The target is a helix-turn-helix transcriptional regulator from Escherichia coli, possibly a single domain of it: ASPMSESLLKRKLREEKTSFSQILLDIRMHNARQLVFSKLSVNQISIRCGYASTAYFISVFRQYYGITPCQMFINQTMSVENRPSAQRSMQVSV

The starting binder is a nanobody (VHH) of 124 residues: QVQLVESGGGLVQAGGSLRLSCAASGFTGFIGIMGWYRQAPGKQRELVAAITGGGGTTYGDSVKGRFTISRGNAKNTVYLQMNSLSVEDTAVYYCARLGLLDDSGRPLGEPGYWGQGTQVTVSS

In silico complex, binder last:
Amino acid sequence: ASPMSESLLKRKLREEKTSFSQILLDIRMHNARQLVFSKLSVNQISIRCGYASTAYFISVFRQYYGITPCQMFINQTMSVENRPSAQRSMQVSV
Amino acid sequence: QVQLVESGGGLVQAGGSLRLSCAASGFTGFIGIMGWYRQAPGKQRELVAAITGGGGTTYGDSVKGRFTISRGNAKNTVYLQMNSLSVEDTAVYYCARLGLLDDSGRPLGEPGYWGQGTQVTVSS
Repeated sequence: ASPMSESLLKRKLREEKTSFSQILLDIRMHNARQLVFSKLSVNQISIRCGYASTAYFISVFRQYYGITPCQMFINQTMSVENRPSAQRSMQVSV
Repeated sequence: QVQLVESGGGLVQAGGSLRLSCAASGFTGFIGIMGWYRQAPGKQRELVAAITGGGGTTYGDSVKGRFTISRGNAKNTVYLQMNSLSVEDTAVYYCARLGLLDDSGRPLGEPGYWGQGTQVTVSS
């Protein structure tokens, strides 16, 4: 058997990649969110999450979360210290 | 695993309104970029609306001005308000989780996660 042709491979990867790309995006963004509170720069976070361009990473992060990594750091620090009862209620409710 | 559950479909008279809801569960963090698609009999599934984490929205041409996609406050829910419905809006409506959108707000690829669909039937 010969190696899979480029066209067939691209088609199969597109089918799996729709789901896989979204899973990979979710994993990368989850990891990025966890690293927001580290001492790493945004550039270092982007590299650890598998992005070659920090600018692209920031744009993806903002599209995904609605705010930049820096804004998330600021917002979550304030949220943890001053988190209202409503958020606790949402966490334990249906 | 991500699970998407639609509700709010049904039978409605032309000119009427419906509000669809999509609840997402099983995700690891924020629910990301979401959209609604529909598939009418004999047609291909088409994008109806999309919404980003920051609230940016995009609509298909045939629904622009009549439908509004929105996201619940800090909740894992998206909504589709459908006004001025016509027979041409009859379809199964699917909630979907999208990857990234391009600069014009269109999905860069096929959604990887779909709900079960909810039937919307508009009678005249």

The site is largely helical and brings together two stretches of the target, one around Q22 and D26 and the other running from V60 to Y65. In the starting binder, CDR3 spans both: R97 forms a salt bridge with target D26, Y113 lies against Q22, and L100 rests on L25, V60 and Q63. Binder F30 in CDR1 meets target Y65, while binder I33, G53 and L101 gather around target Q63. Residues are numbered sequentially along each chain, not by an antibody scheme.

All structures and binding outcomes described here are computed rather than measured. Each design is compared with its parent, the best design up to that point.

## Design 1: G112->S

The prediction is that G112->S leaves binding about unchanged. In CDR3, the glycine only grazes target T18, S19 and Q22. Serine settles against Q22, but binder Y113 loses its packing there and R97 loses its backbone hydrogen bond to the same residue. Gain and loss may cancel, and the parent is retained.

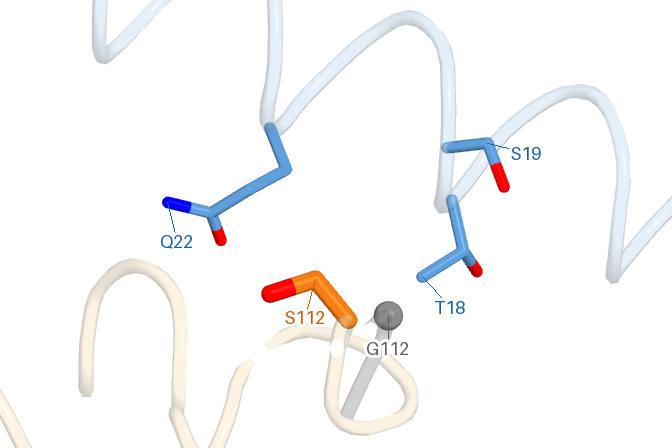
G112->S beside target T18, S19 and Q22, with the old residue in gray, the new in orange and the target's residues in blue. The close-ups each come from a single predicted structure, whose polar contacts are dashed; the text goes by what most predictions agree on, which may be fewer bonds.

## Design 2: E110->W

With E110->W applied, binding is expected to be roughly maintained. This CDR3 glutamate sits at the edge of target T18 and Q22, and tryptophan makes similarly faint contact with R14 and T18. The large ring apparently finds little surface to bury, and it is not kept.

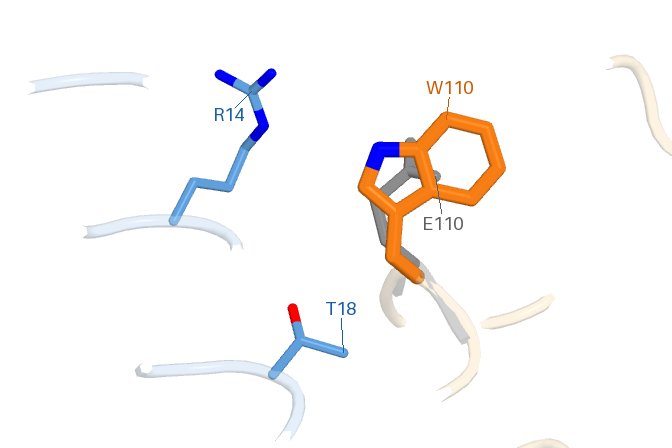
E110->W with target R14 and T18.

## Design 3: R97->I

Variant R97->I shows a predicted loss in affinity. The CDR3 arginine links both stretches of the site, through its salt bridge with target D26, a hydrogen bond to Y64 and a backbone hydrogen bond to Q22. The variant cannot be placed reliably, but a short, uncharged side chain could replace neither side-chain interaction, which probably explains the loss. R97 stays.

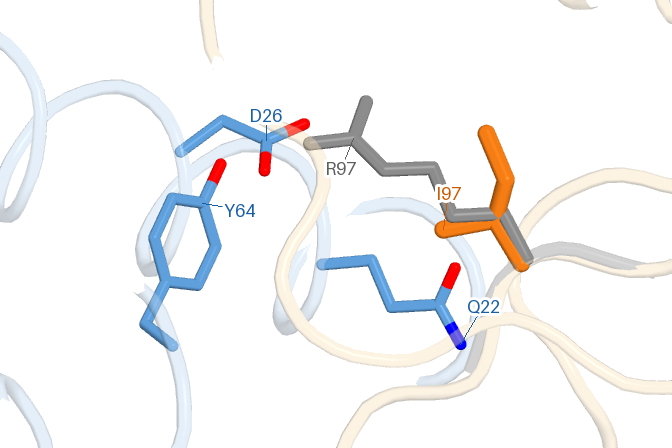
R97->I laid onto the parent's pose, with target Q22, D26 and Y64.

## Design 4: L98->W

The expectation is that L98->W weakens binding. The CDR3 leucine makes only marginal contact with target Q22, and no dependable binding mode emerges for the tryptophan variant. Its bulk may disturb the loop, although the contacts do not establish this. The parent is unchanged.

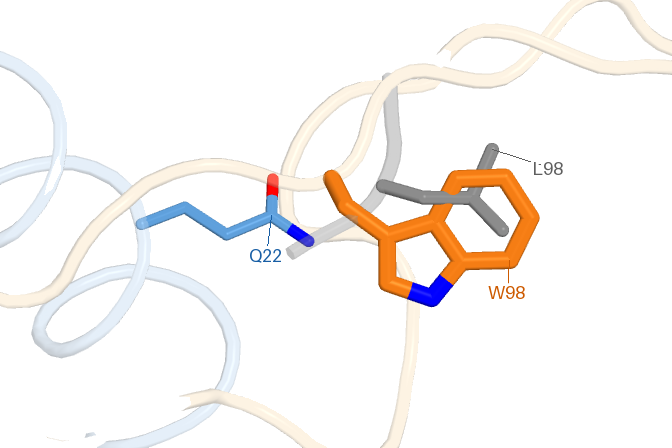
L98->W superimposed on the parent's pose, beside target Q22.

## Design 5: T28->I + I31->N

With T28->I + I31->N applied, modelled binding is enhanced. In the parent's CDR1, T28 only brushes target H30 and I31 has no consistent partner. Now I28 lies against target D26 and I27, and N31 against Y64 and Y65. Binder G53 gains a main-chain hydrogen bond with Y64, binder Y113 shifts from Q22 to S19 and I23, and binder F30 leaves Y65.

CDR1 thus engages both stretches of the site, a plausible source of the gain, though this design cannot divide the credit between the mutations. Both are carried forward.

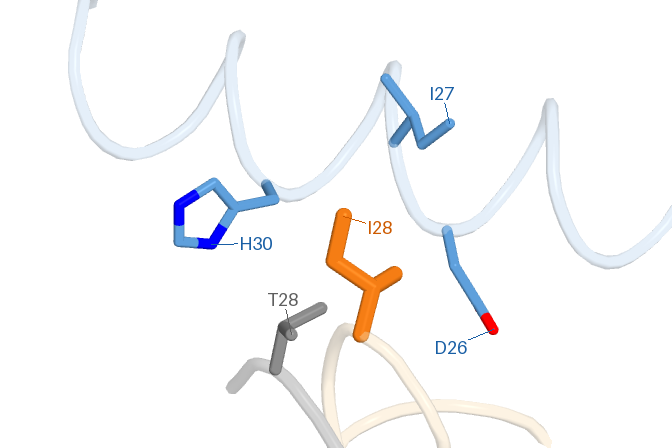
T28->I with target D26, I27 and H30.

## Design 6: G32->I + P111->H

Variant G32->I + P111->H gives a large computed loss in affinity. G32 in CDR1 lies at the fringe of target D26 and Y64, and P111 in CDR3 at the fringe of T18 and Q22. The variant's placement is uncertain. Glycine and proline often set loop shape, so either replacement could be responsible, and neither is kept.

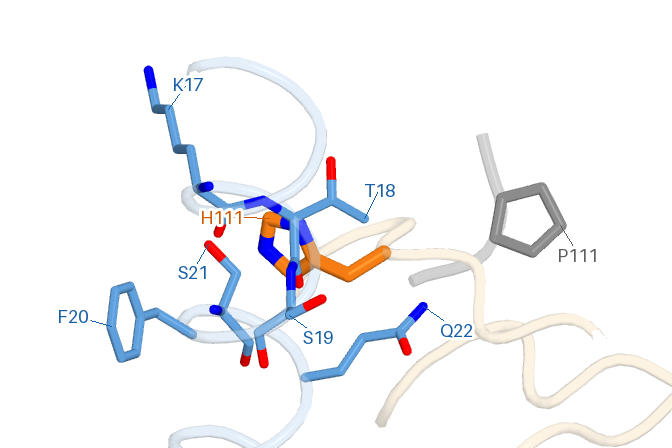
P111->H laid onto the parent's pose, with target residues K17 to Q22.

## Design 7: N31->I + G99->L

The prediction is that N31->I + G99->L weakens binding. The first mutation removes the asparagine that rests on target Y64 and Y65, and the second adds bulk where a CDR3 glycine skims Q22. Lost CDR1 contact and crowding in CDR3 are both plausible, but there is no trustworthy structure in which to check either. The parent stands.

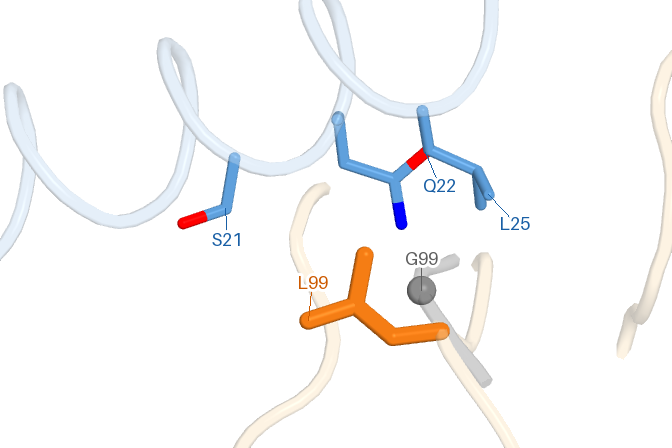
G99->L with target S21, Q22 and L25.

## Design 8: G54->M

With G54->M applied, binding is expected to fall. This CDR2 glycine lightly touches target Y64, Y65 and G66, while the methionine variant has no well-defined position on the target. A side chain here may prevent the two backbones from approaching closely. G54 is retained.

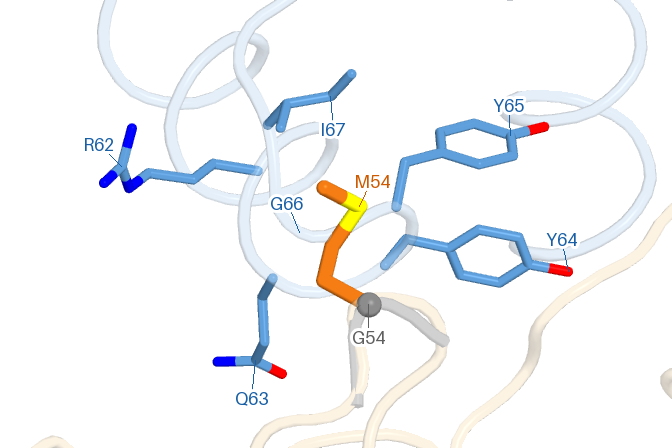
G54->M superimposed on the parent's pose, with target residues R62 to I67.

## Design 9: L101->S

Variant L101->S shows a large predicted loss in affinity. In the parent, this CDR3 leucine hydrogen-bonds to target Q63 through its backbone. Serine could in principle do the same, yet the variant yields no reliable complex. The leucine side chain may therefore support the loop conformation that presents the bond, and it stays.

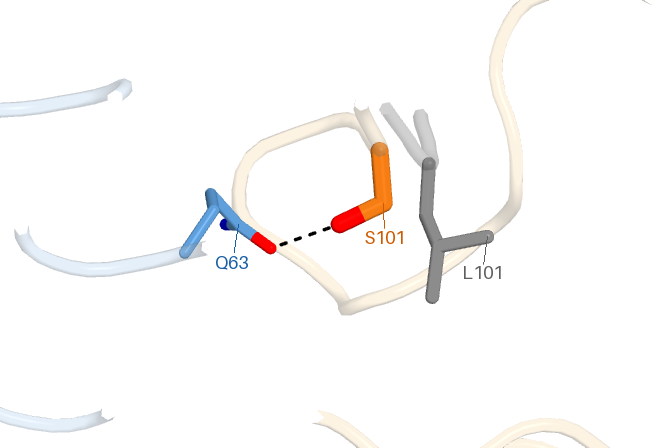
L101->S beside target Q63.

## Design 10: G53->N + Y113->V

The expectation is that G53->N + Y113->V weakens binding. G53 in CDR2 shares a main-chain hydrogen bond with target Y64, and Y113 in CDR3 covers S19 and I23. Asparagine might distort the turn and valine might lack the ring's reach, but the variant's pose is unresolved and the effects cannot be separated. Neither mutation is adopted.

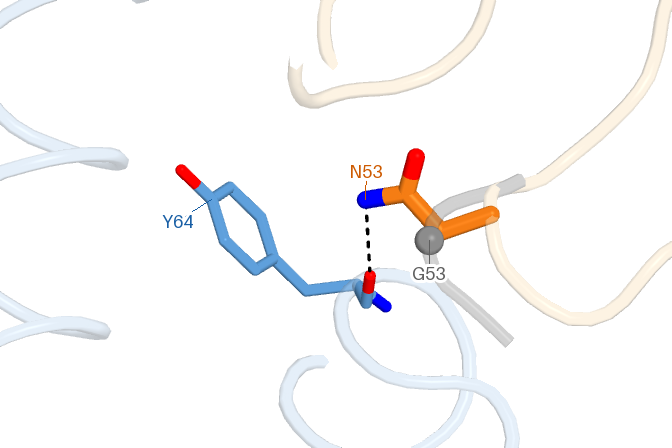
G53->N beside target Y64.

## Design 11: G112->A

With G112->A applied, predicted binding is about the same. The glycine's backbone hydrogen bonds to target S19 and Q22 give way to alanine packing against Q22. Binder I33 and L100 gain contact with target Y64, and G54 gains a main-chain bond with Y65. However, binder I28 leaves D26 and N31 leaves both tyrosines. The exchange appears even, and the parent is kept.

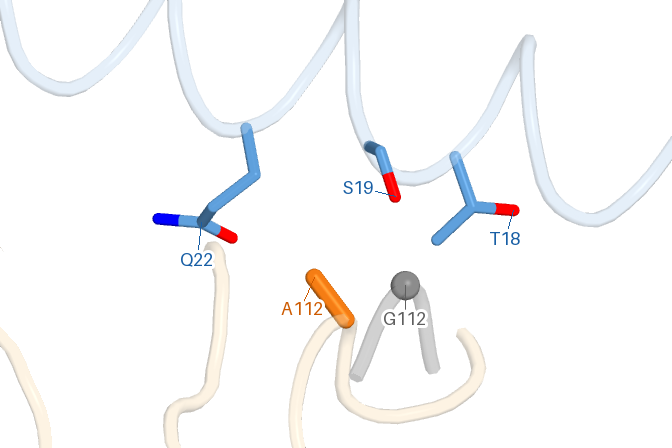
G112->A with target T18, S19 and Q22.

## Design 12: Y113->H

Variant Y113->H shows essentially no change in computed affinity. Histidine preserves the tyrosine's contact with target I23 and replaces its packing against S19 with a hydrogen bond. Meanwhile, binder G112 loses its backbone bond to S19, and I28 its contact with D26. A smaller polar ring seems adequate here, but Y113 remains in the parent.

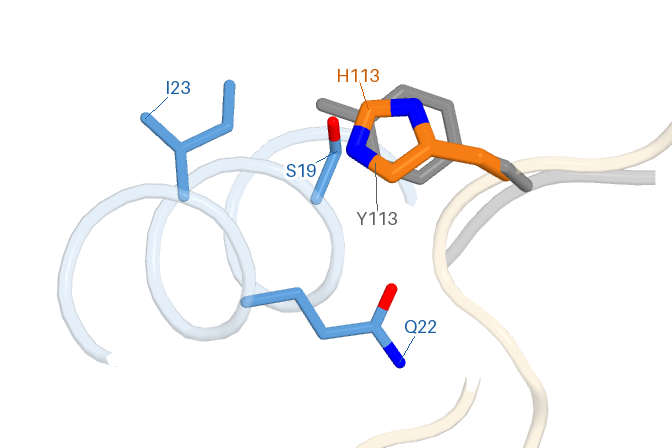
Y113->H with target S19, Q22 and I23.

## Design 13: G99->P

The prediction is that G99->P strengthens binding. Like the glycine, proline only skims target Q22, although binder Y113 regains its packing against that residue. The direct contacts explain little. Proline restricts the backbone and may hold CDR3 nearer its bound shape, which the leucine in design 7 would not do to the same degree. This design becomes the parent.

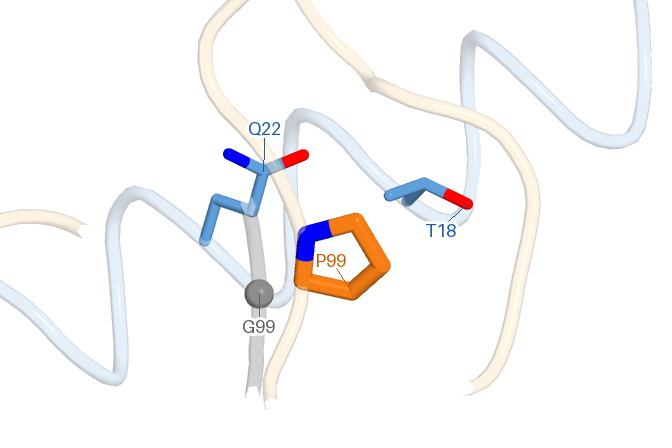
G99->P with target T18 and Q22.

## Design 14: I33->V

With I33->V applied, modelled binding is greatly enhanced. The CDR1 isoleucine presses against target Q63, whereas valine, one carbon smaller, hardly reaches it. Hydrogen bonds to the target's backbone appear elsewhere: from binder N31 to Y64, from the main chain of G54 to Q63, and from R97 to Q22. Binder G112 loses its backbone bond to Q22.

Trimming the side chain plausibly lets the surrounding loops seat more closely, so that less contact at one position buys a better fit overall. V33 is carried forward.

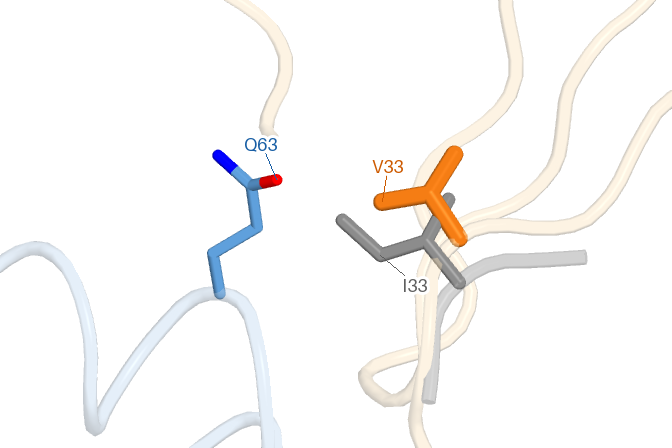
I33->V beside target Q63.

## Design 15: G112->Y

Variant G112->Y gives a predicted loss in affinity. Where glycine grazes target E15, T18, S19 and Q22, tyrosine lies against T18, S21 and Q22. Binder F27 and Y113 also gain contacts with Q22, I28 reaches I23, and E110 no longer sits near the like charge of E15. Yet binder R97 and L98 lose their hydrogen bonds with Q22, which may matter more than all these gains. G112 stays.

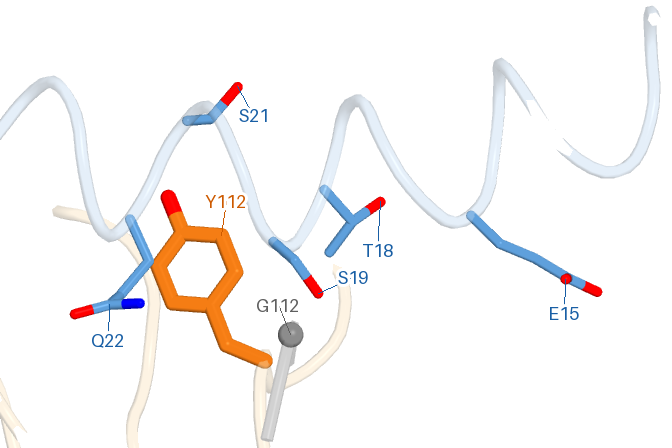
G112->Y with target E15, T18, S19, S21 and Q22.

## Design 16: N31->W

The expectation is that N31->W weakens binding severely. Tryptophan still meets target Y65 but lacks the asparagine's packing against Y64 and its bond to that residue's backbone. Binder V33 gains contact with Q63, while I28 leaves I27 and the bonds from G54 to Q63 and from R97 to Q22 disappear. The large ring seems to unseat the loops, and it is not adopted.

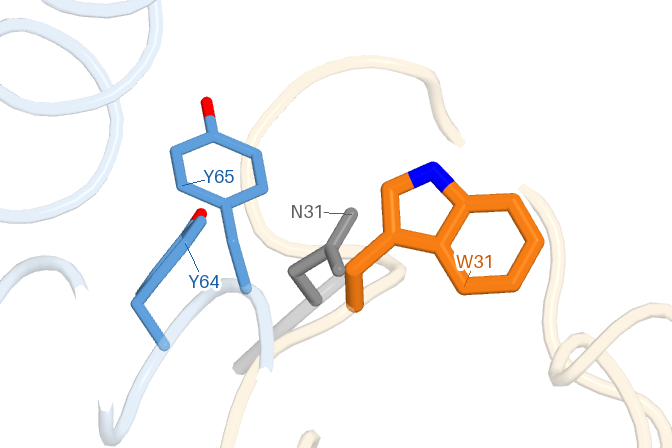
N31->W with target Y64 and Y65.

## Design 17: P111->H

With P111->H applied alone, predicted binding is sharply reduced. The proline has only slight contact with target E15 and T18, and the variant cannot be positioned with confidence, which suggests a role for proline in shaping CDR3. This mutation could account for the outcome of design 6, although the effect of G32->I remains unknown. P111 is retained.

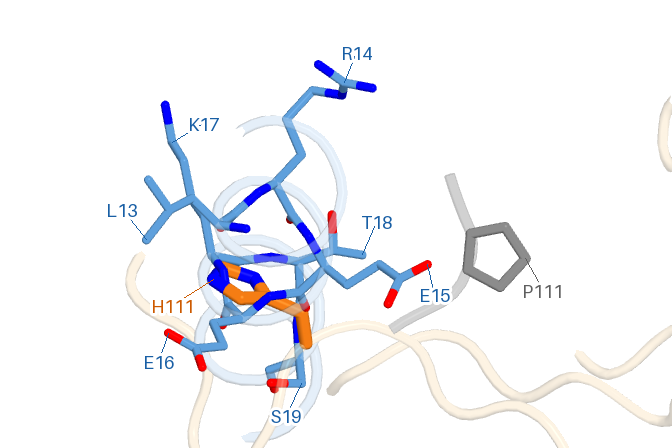
P111->H laid onto the parent's pose, with target residues L13 to S19.

## Design 18: G29->P

Variant G29->P shows a computed loss in affinity. The CDR1 glycine brushes target D26 and Y64, whereas proline has no persistent contact, and neighbouring binder I28 loses its hold on target I27. In contrast to position 99, proline here may fix the backbone in an unsuitable shape. The parent stands.

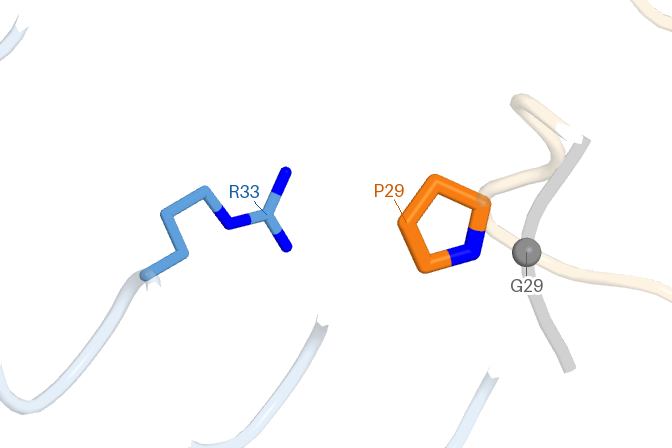
G29->P with target R33, the parent laid onto the new pose.

## Design 19: N31->I

The prediction is that N31->I greatly weakens binding. Isoleucine scarcely reaches target Y64, and its side chain cannot supply the asparagine's hydrogen bond. Binder I28 also loses D26 and I27, and G54 loses its bond with Q63, although Y113 gains contact with I23. This reversion isolates the value of N31 in the current parent, where it probably helps anchor CDR1. N31 is kept.

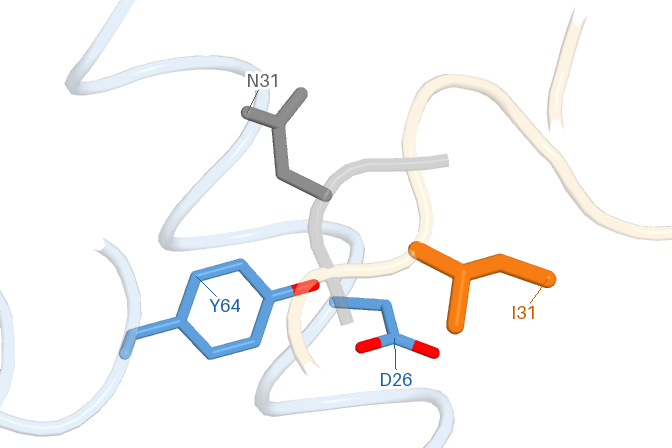
N31->I with target D26 and Y64, the parent laid onto the new pose.

## The final design and what the target favors

The best design is design 14, which carries T28->I + I31->N + I33->V + G99->P: QVQLVESGGGLVQAGGSLRLSCAASGFIGFNGVMGWYRQAPGKQRELVAAITGGGGTTYGDSVKGRFTISRGNAKNTVYLQMNSLSVEDTAVYYCARLPLLDDSGRPLGEPGYWGQGTQVTVSS

Its predicted binding is far better than that of the starting nanobody, and its interface is modelled with moderate confidence.

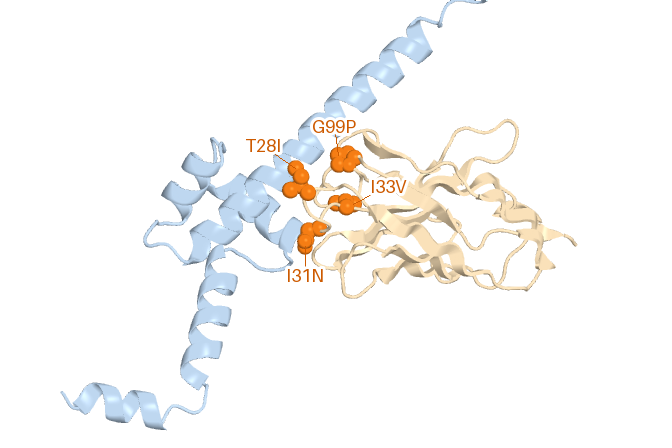
The final complex, with the target in pale blue, the binder in pale orange and the side chains that differ from the start as orange spheres.

The predictions favor a binder that seats closely enough to hydrogen-bond with the target's backbone at Q22, Q63 and Y64. In CDR1, this means a small polar amide at position 31 against target Y64 and Y65, and valine rather than isoleucine at 33. Isoleucine at 28 covers target D26 and I27, though its contribution is never isolated. In CDR2, glycine at 54 appears to allow the close approach to Q63.

In CDR3, the predictions favor a positive charge at 97, opposite target D26, and leucines at 98 and 101, whose backbones bond to Q22 and Q63. Binder L100, never varied, supplies hydrophobic packing against target L25, V60 and Q63. Prolines are preferred at 99 and 111, probably for loop shape. The periphery is more tolerant: position 113 accepts tyrosine or histidine, and 112 accepts small residues. Position 110 accepts tryptophan in the starting binder, although E110 forms a salt bridge with target R14 in the final model.

The changes to avoid, according to the predictions, are added bulk at binder positions 31, 54, 98 and 112, isoleucine in place of N31 or R97, serine at 101, histidine at 111 and proline at 29. On this target, they favor preserving loop shape and backbone hydrogen bonds over adding contact with larger side chains.